User: The target is a serine aminopeptidase domain-containing protein from Dorea.

Target sequence: MKEIITAIAASDTKTILHVVHYKPEHEVIGVIQVLHGMTEHIGRYKEFAKFFTDKGYAVIGHDMIGYGKTKSYGMKETYLEHWEDAVTDIESIRKFIQEKYPDIPIYQLGIGMGAYFGMAHQIQYPERYYKRIYIGAGRKNKFLLKLSSLYFDLKRLRKRQQIPVPSDQILNIFEKYYPENGDFSWRYRSNSCREKYMDDPLVNFKTTEGTIAEILKVMQFVYAADLRKVLTPVMFITGEEDPEEHFGKDTIRLNQDYRDAEVPVTLKIIAGYRHDILHDACAENVYDDIYRFIQAES

Starting minibinder: MPDYDPDDEEDVKKAKREFIRHLREAIESGEPIPEETDEYMMDLLFWLLFIADDGDYDEYNEEIARLLLELK

Predicted starting complex, target first:
């Protein structure tokens, strides 16, 4: 496996996207574009990439605006100001993949926040991937999502992009379900995997009320879409014990929405595991599940 | 935030009533929502949205929407 770092200009004209490209040693038969979650970065996907490059799949992803090593020119802090920019950046990276690997199937993998941006991308740029895989996605209550958006709109008059949101208010909101291991227990069954996450200096992110409002807006955009217009096969995966997905209920509901729309859909619930199933003790089994889905005939 | 049960309809209603109470207090006072109250209200919203197992509709959701529009 060969690691290649590239810089790509973001759609906001002031940010340089940090792009990581894991290349197989042999012929490339497919490309997985990774869309990371809210509390992480693309650098966490090296073990995922080893598994797939051994099978002839290139793995490519970027640090989204506000995460990892992606920096705005001349700015100390980088924040997502418009959710549409993140979606446009996904398309820019997809075009980079297509140019690098012409006529090679591209697969979308989205995790948490990355799943919602990935779904939003598929609404705006349909049929750009052979298959899509969404981890830790679910159907949220549309009314409550609208109410939350209205609350953040009320704060607009307070220059929301200048108002920080404490990272622990986001990172630890589910901690009460698993206090036995301390911080981030809700994310991991394995303590060693949890400690590895806690030791990563690039997971200590900063955000603003404006950025949170934009994430809520992309979720509203996704839930308002006509699912029948994008028939690309989808796999939904979640941990059985993930409190963010109501212990699997939200993902089951979302899967049923896709089934009702006649989208080819596969659902996998990972028994006994929590939020971050690509970086927990079950990780290699989840890689295998994704691989089987990719290999399956539509 | 109280130790609400996300599967208990009455606890979900209690969380919504708390949010409504703070909205009514903000309207009545005419003052900006204090930072400490805002943090608590964000905790309630995040709990309701991501943790609570809630239905698509109830009268508290409509009251929250009405109060938010009045503040705007």
């Amino acid at each position: 496996m060969k690691e290649i770092i590239t810089a790509i200009a973001a759609s906001d004209t002031k940010t340089i996207l940090h792009v990581v490209h894991y290349k197989p040693e042999h012929e490339v038969i497919g490309v997985i574009q990774v869309l990371h979650g809210m509390t992480e970065h693309i650098g966490r996907y090296k073990e995922f990439a080893k598994f797939f490059t051994d099978k002839g799949y290139a793995v490519i992803g970027h640090d989204m605006i506000g995460y990892g090593k992606t920096k705005s020119y001349g700015m100390k802090e980088t924040y997502l100001e418009h959710w549409e920019d993140a979606v446009t950046d996904i398309e820019s990276i997809r075009k980079f993949i297509q140019e690098k690997y012409p006529d090679i199937p591209i697969y979308q993998l989205g995790i948490g926040m990355g799943a919602y941006f990935g779904m939003a991308h598929q609404i705006q740029y349909p049929e750009r991937y052979y298959k899509r895989i969404y981890i830790g996605a679910g159907r949220k209550n549309k009314f409550l999502l609208k109410l939350s958006s209205l609350y953040f709109d009320l704060k607009r008059l307070r220059k929301r992009q200048q108002i920080p949101v404490p990272s622990d208010q986001i990172l630890n909101i589910f901690e009460k379900y698993y206090p036995e291991n301390g911080d981030f227990s809700w994310r991991y069954r394995s303590n060693s995997c949890r400690e590895k996450y806690m030791d990563d200096p690039l997971v200590n992110f900063k955000t603003t009320e404006g950025t949170i409002a934009e994430i809520l807006k992309v979720m509203q955009f996704v839930y308002a879409a006509d699912l029948r217009k994008v028939l690309t096969p989808v796999m939904f995966i979640t941990g059985e014990e993930d409190p963010e997905e109501h212990f699997g209920k939200d993902t089951i509901r979302l899967n049923q929405d896709y089934r009702d729309a006649e989208v080819p859909v596969t659902l996998k619930i990972i028994a006994g595991y929590r939020h971050d199933i690509l970086h927990d003790a079950c990780a290699e089994n989840v890689y295998d599940d994704i691989y089987r889905f990719i290999q399956a005939e539509s | 935030m109280p130790d609400y049960d996300p599967d208990d309809e009455e606890d979900v209603k209690k969380a919504k009533r708390e949010f409504i109470r703070h909205l009514r207090e903000a309207i009545e006072s005419g003052e900006p929502i204090p930072e400490e109250t805002d943090e608590y209200m964000m905790d309630l919203l995040f709990w309701l949205l991501f943790i609570a197992d809630d239905g698509d509709y109830d009268e508290y959701n409509e009251e929250i929407a009405r109060l938010l529009l009045e503040l705007k």

All structures and effects discussed here are computed predictions, not measurements.

Is the interaction with the target likely to be reinforced by the binder mutations F46Y/I51D?

Advisor: Yes, likely reinforced, and this mutant becomes the running best. Both positions lie in helix 2. I51 rests against target F174 and Y177, whereas D51 forms a salt bridge with K176 and a hydrogen bond to Y177, suggesting that this spot suits a carboxylate. Y46 keeps target F152 and trades I212 for Q169 and I170. Either mutation could account for the gain.

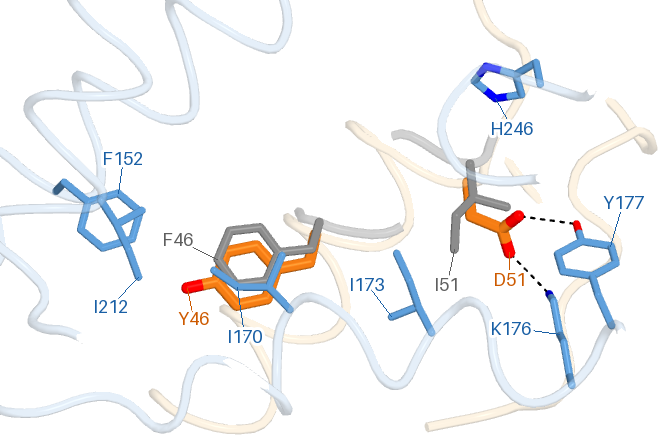
I51D and F46Y (old side chains gray, new orange) with target residues in blue, including F152, I170, K176 and Y177. Dashes in these pictures mark polar contacts in a single prediction; the text counts only contacts that most of the models share.

User: Does Y46P/L48F/Y57F help or hurt?

Advisor: It hurts predicted binding badly. The binder shifts, and P46 touches only target I173 in place of the tyrosine's partners. Proline may distort helix 2. Nearby, F48 adds target L147 to L144, while loop residue 57 stays against target F143.

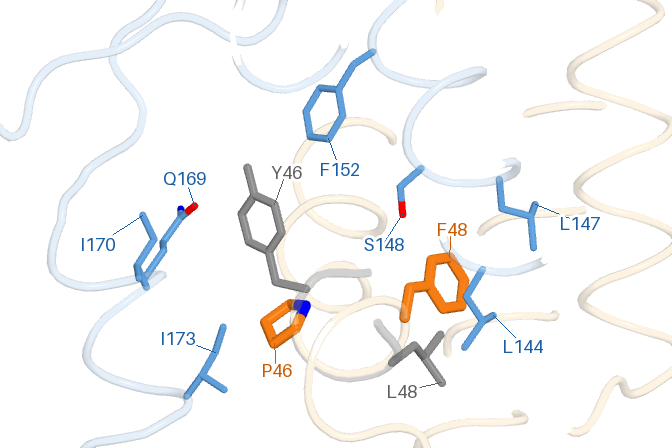
Y46P and L48F near target L144, L147, F152 and I173.

User: Rank M42F/N61D against the running best: which binds more strongly?

Advisor: The running best, by a wide predicted margin. There, M42 in helix 2 meets target F152, and N61 in helix 3 meets target L147. The mutant cannot be placed reliably, so contacts cannot explain the loss.

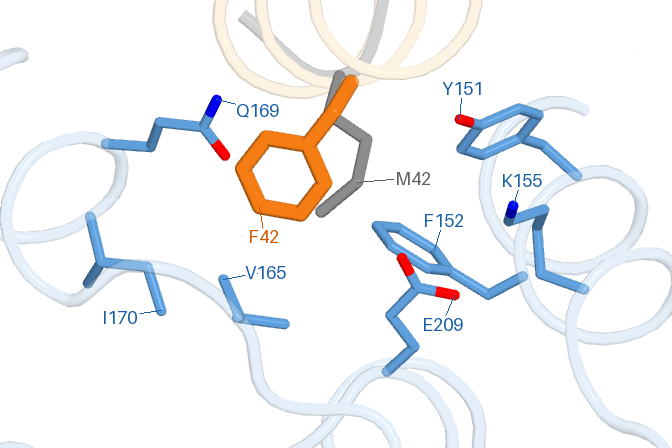
M42F with target F152, V165, I170 and E209.

User: Does the binder bind better with M42F/L49I/L71F?

Advisor: Yes, it is predicted to bind better, and all three mutations carry forward. F42 extends beyond target F152 to V165, P166, I170 and E209. Also in helix 2, I49 exchanges target L144 and L145 for S148 and L216. In helix 3, F71 keeps target L154 and adds Y151, K155 and R158, with a backbone hydrogen bond to R158. The larger rings plausibly cover more surface, though no mutation is isolated. Evidently M42F is tolerated in this combination.

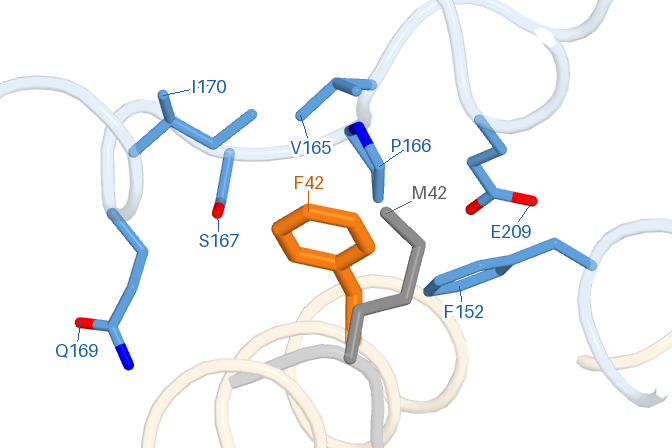
M42F among target F152, V165, P166, I170 and E209.

User: Identify the impact of Y46F/F50K/F71L on binding strength.

Advisor: Predicted strength decreases sharply, and no dependable binding arrangement emerges. The mutant removes a hydroxyl near target Q169, puts a charge where F50 of helix 2 meets hydrophobic target L216, and gives up the ring at 71. Any of these could contribute.

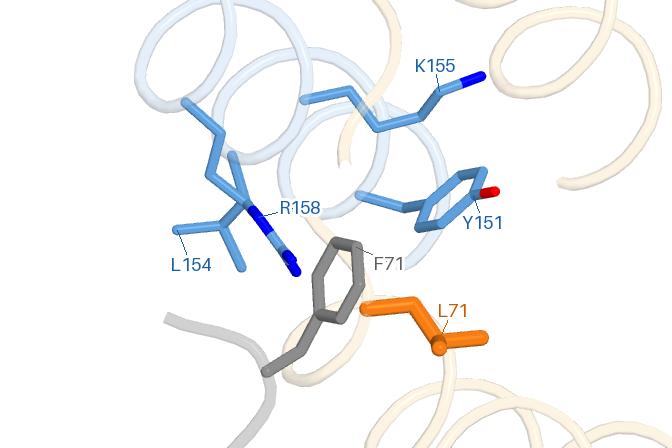
F71L overlaid on the earlier pose, with target Y151, L154, K155 and R158.

User: Would you expect G55D/A65Y to loosen the binder's hold?

Advisor: Yes, the modelled hold loosens greatly. Loop residue 55, previously without a stable partner, gains a salt bridge to target R253. In helix 3, A65 only grazes target L147, while Y65 lies against F143, K146, L147 and L150. However, binder L68 loses target L147 and L154, and binder F71 loses Y151, so the added bulk may disturb existing packing.

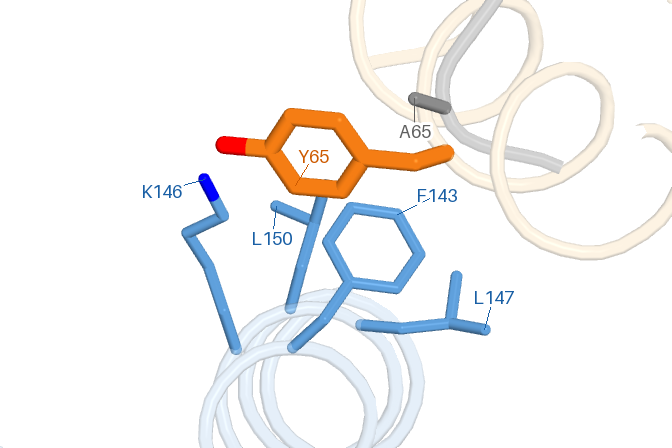
A65Y beside target F143, K146, L147 and L150.

User: Is V12R/N61D likely to reinforce the interaction?

Advisor: No, it is predicted to undermine it severely. Position 12 in helix 1 has no lasting target contact either way. D61 keeps target F143 and adds L147, which binder L68 loses. A charge against these hydrophobic residues may be costly, although R12 could also affect the binder's fold.

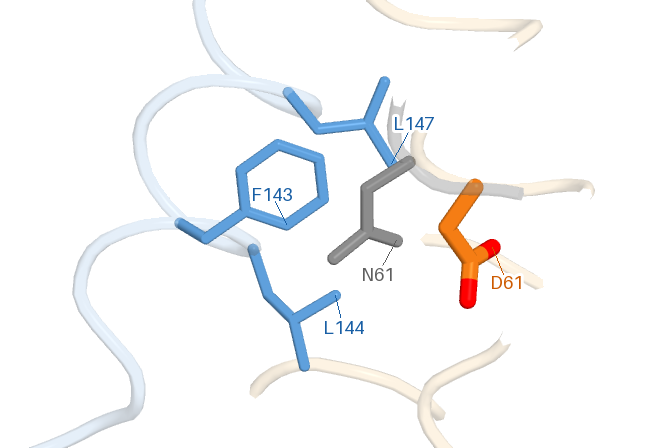
N61D beside target F143, L144 and L147.

User: Does F42Y/F50L help or hurt?

Advisor: It hurts heavily in the prediction, which leaves the binder's placement uncertain. A hydroxyl may fit poorly where F42 nestles among target F152, V165 and I170, or leucine may replace F50 poorly against target L216.

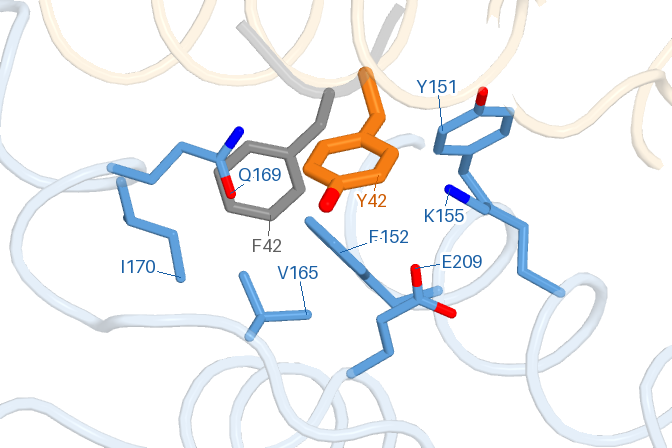
F42Y with target F152, V165, I170 and E209.

User: Which ranks as the stronger binder, F19I/F71L or the running best?

Advisor: The running best is predicted to be stronger. F19 in helix 1 leans on target Y151, a contact that I19 loses. L71 retains only L154 of the phenylalanine's target partners. Both mutations take a ring away from target Y151, suggesting that aromatic packing matters there.

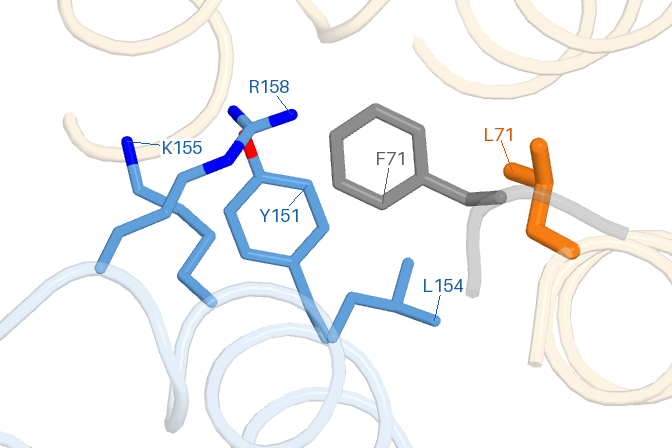
F71L near target Y151, L154, K155 and R158.

User: Does the binder bind better with D38E/D43N?

Advisor: No, computed binding is worse. In helix 2, E38 keeps the salt bridge to target K155 and adds one to K159. N43 stays against target Q169 but lacks the aspartate's hydrogen bond to S167. That loss may outweigh the extra salt bridge.

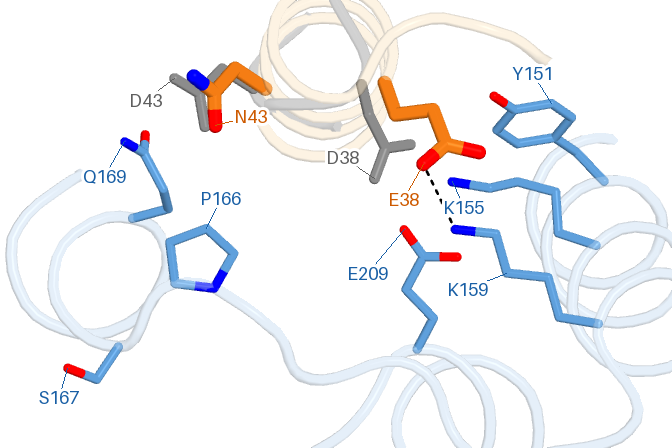
D38E and D43N with target K155, K159, S167 and Q169.

User: What is the impact of D38P/L68P on binding strength?

Advisor: Expected strength falls steeply. D38's salt bridge to target K155 disappears, as does L68's packing against target L147, L150, Y151 and L154. The binder shifts, and neither proline keeps a stable contact. Lacking a backbone NH, proline may disrupt helices 2 and 3.

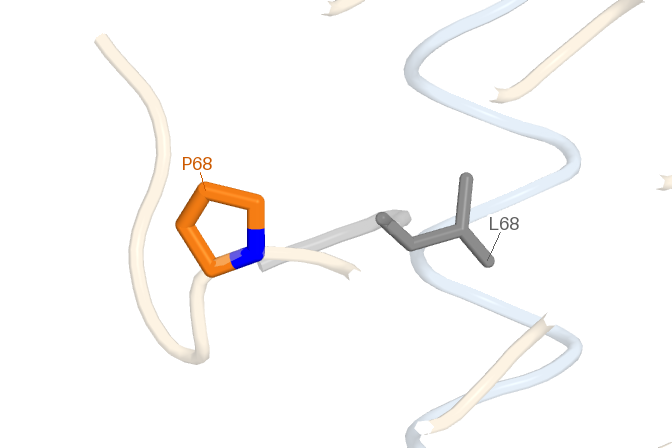
L68P, with the old binder overlaid on the new pose and no target residue close enough to draw.

User: Would you expect Y46F/N61D/A65Y to loosen the hold?

Advisor: Yes, the predicted hold is much looser. F46 keeps target I170 and I173 but swaps Q169 for I212. D61 only brushes target F143, where N61 sits snugly, and Y65 again spreads over that patch. Binder D51 also loses its packing with target Y177, so the cause may be shared.

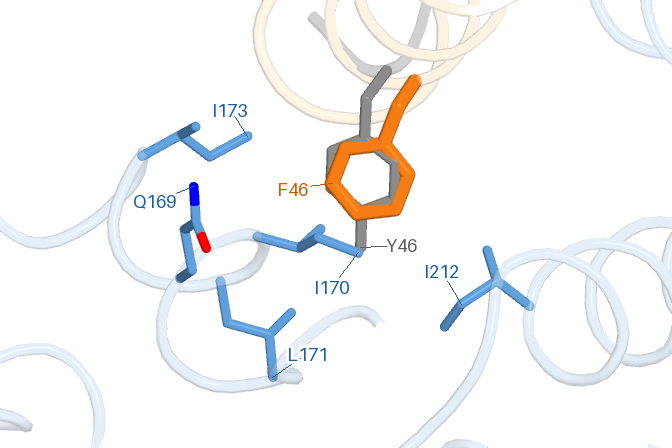
Y46F among target Q169, I170, I173 and I212.

User: Is the interaction likely to be reinforced by W47F/N61D/A65Y?

Advisor: No, the prediction has it undermined. F47 in helix 2 touches target I173 just as tryptophan does. D61 again makes only glancing contacts beside the bulky Y65, while binder D38 and D53 lose their salt bridges to target K155 and K249. The helix 3 mutations may be unsettling distant contacts.

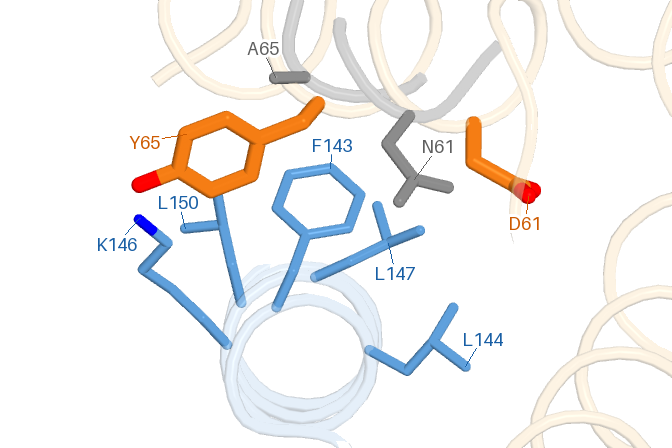
A65Y and N61D near target F143, K146, L147 and L150.

User: Does P34E/W47F/Y57D help or hurt?

Advisor: It hurts predicted binding. Loop positions 34 and 57 have no persistent target contact before or after. W47 rests on target I173, whereas the smaller F47 here only skims I173 and K176. That may contribute, but the contacts leave any role of the new charges unexplained.

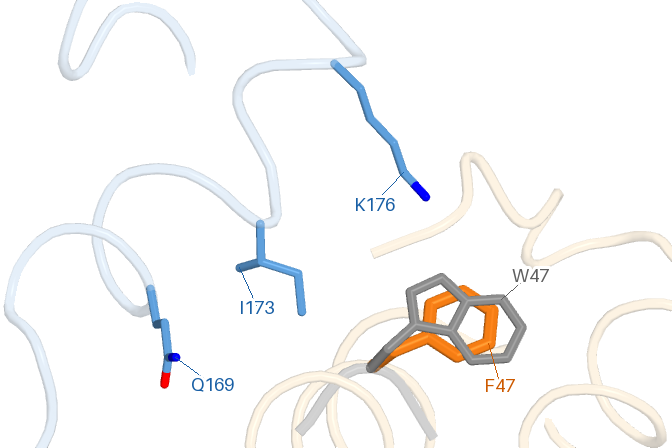
W47F beside target Q169, I173 and K176.

User: Which design is best overall, and what does this target want?

Advisor: The best is M42F/F46Y/L49I/I51D/L71F, predicted to bind far better than the start, with a confidently modelled interface.

Final sequence: MPDYDPDDEEDVKKAKREFIRHLREAIESGEPIPEETDEYMFDLLYWLIFDADDGDYDEYNEEIARLLLEFK

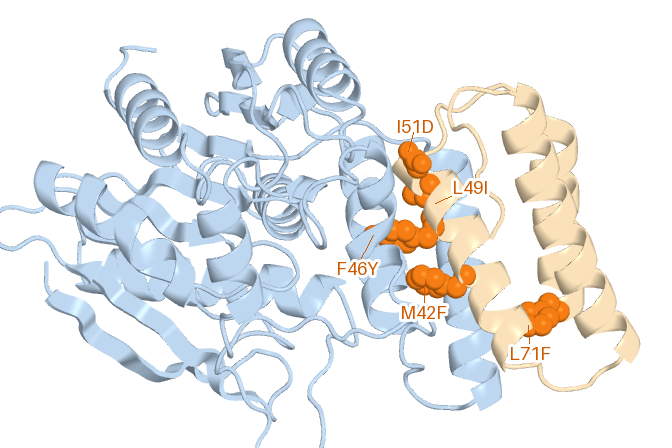
The final complex, with the target pale blue, the binder pale orange and side chains changed from the start as orange spheres.

The predictions favor a hydrophobic face on helix 2, with aromatic F42 against target F152 and V165, Y46 and W47 against I173, and I49 and F50 against L216. Binder F19, L68 and F71 surround target Y151, and rings appear preferable at 19 and 71. Aspartates supply polar anchors: binder D38 pairs with target K155, D43 with S167, and D51 with K176 and Y177.

They disfavor prolines in the interface helices, charge at binder positions 50 and 61 beside hydrophobic target residues, and a bulky tyrosine at 65, even though it adds contacts. Because every mutant combines mutations, these preferences for individual positions remain inferences.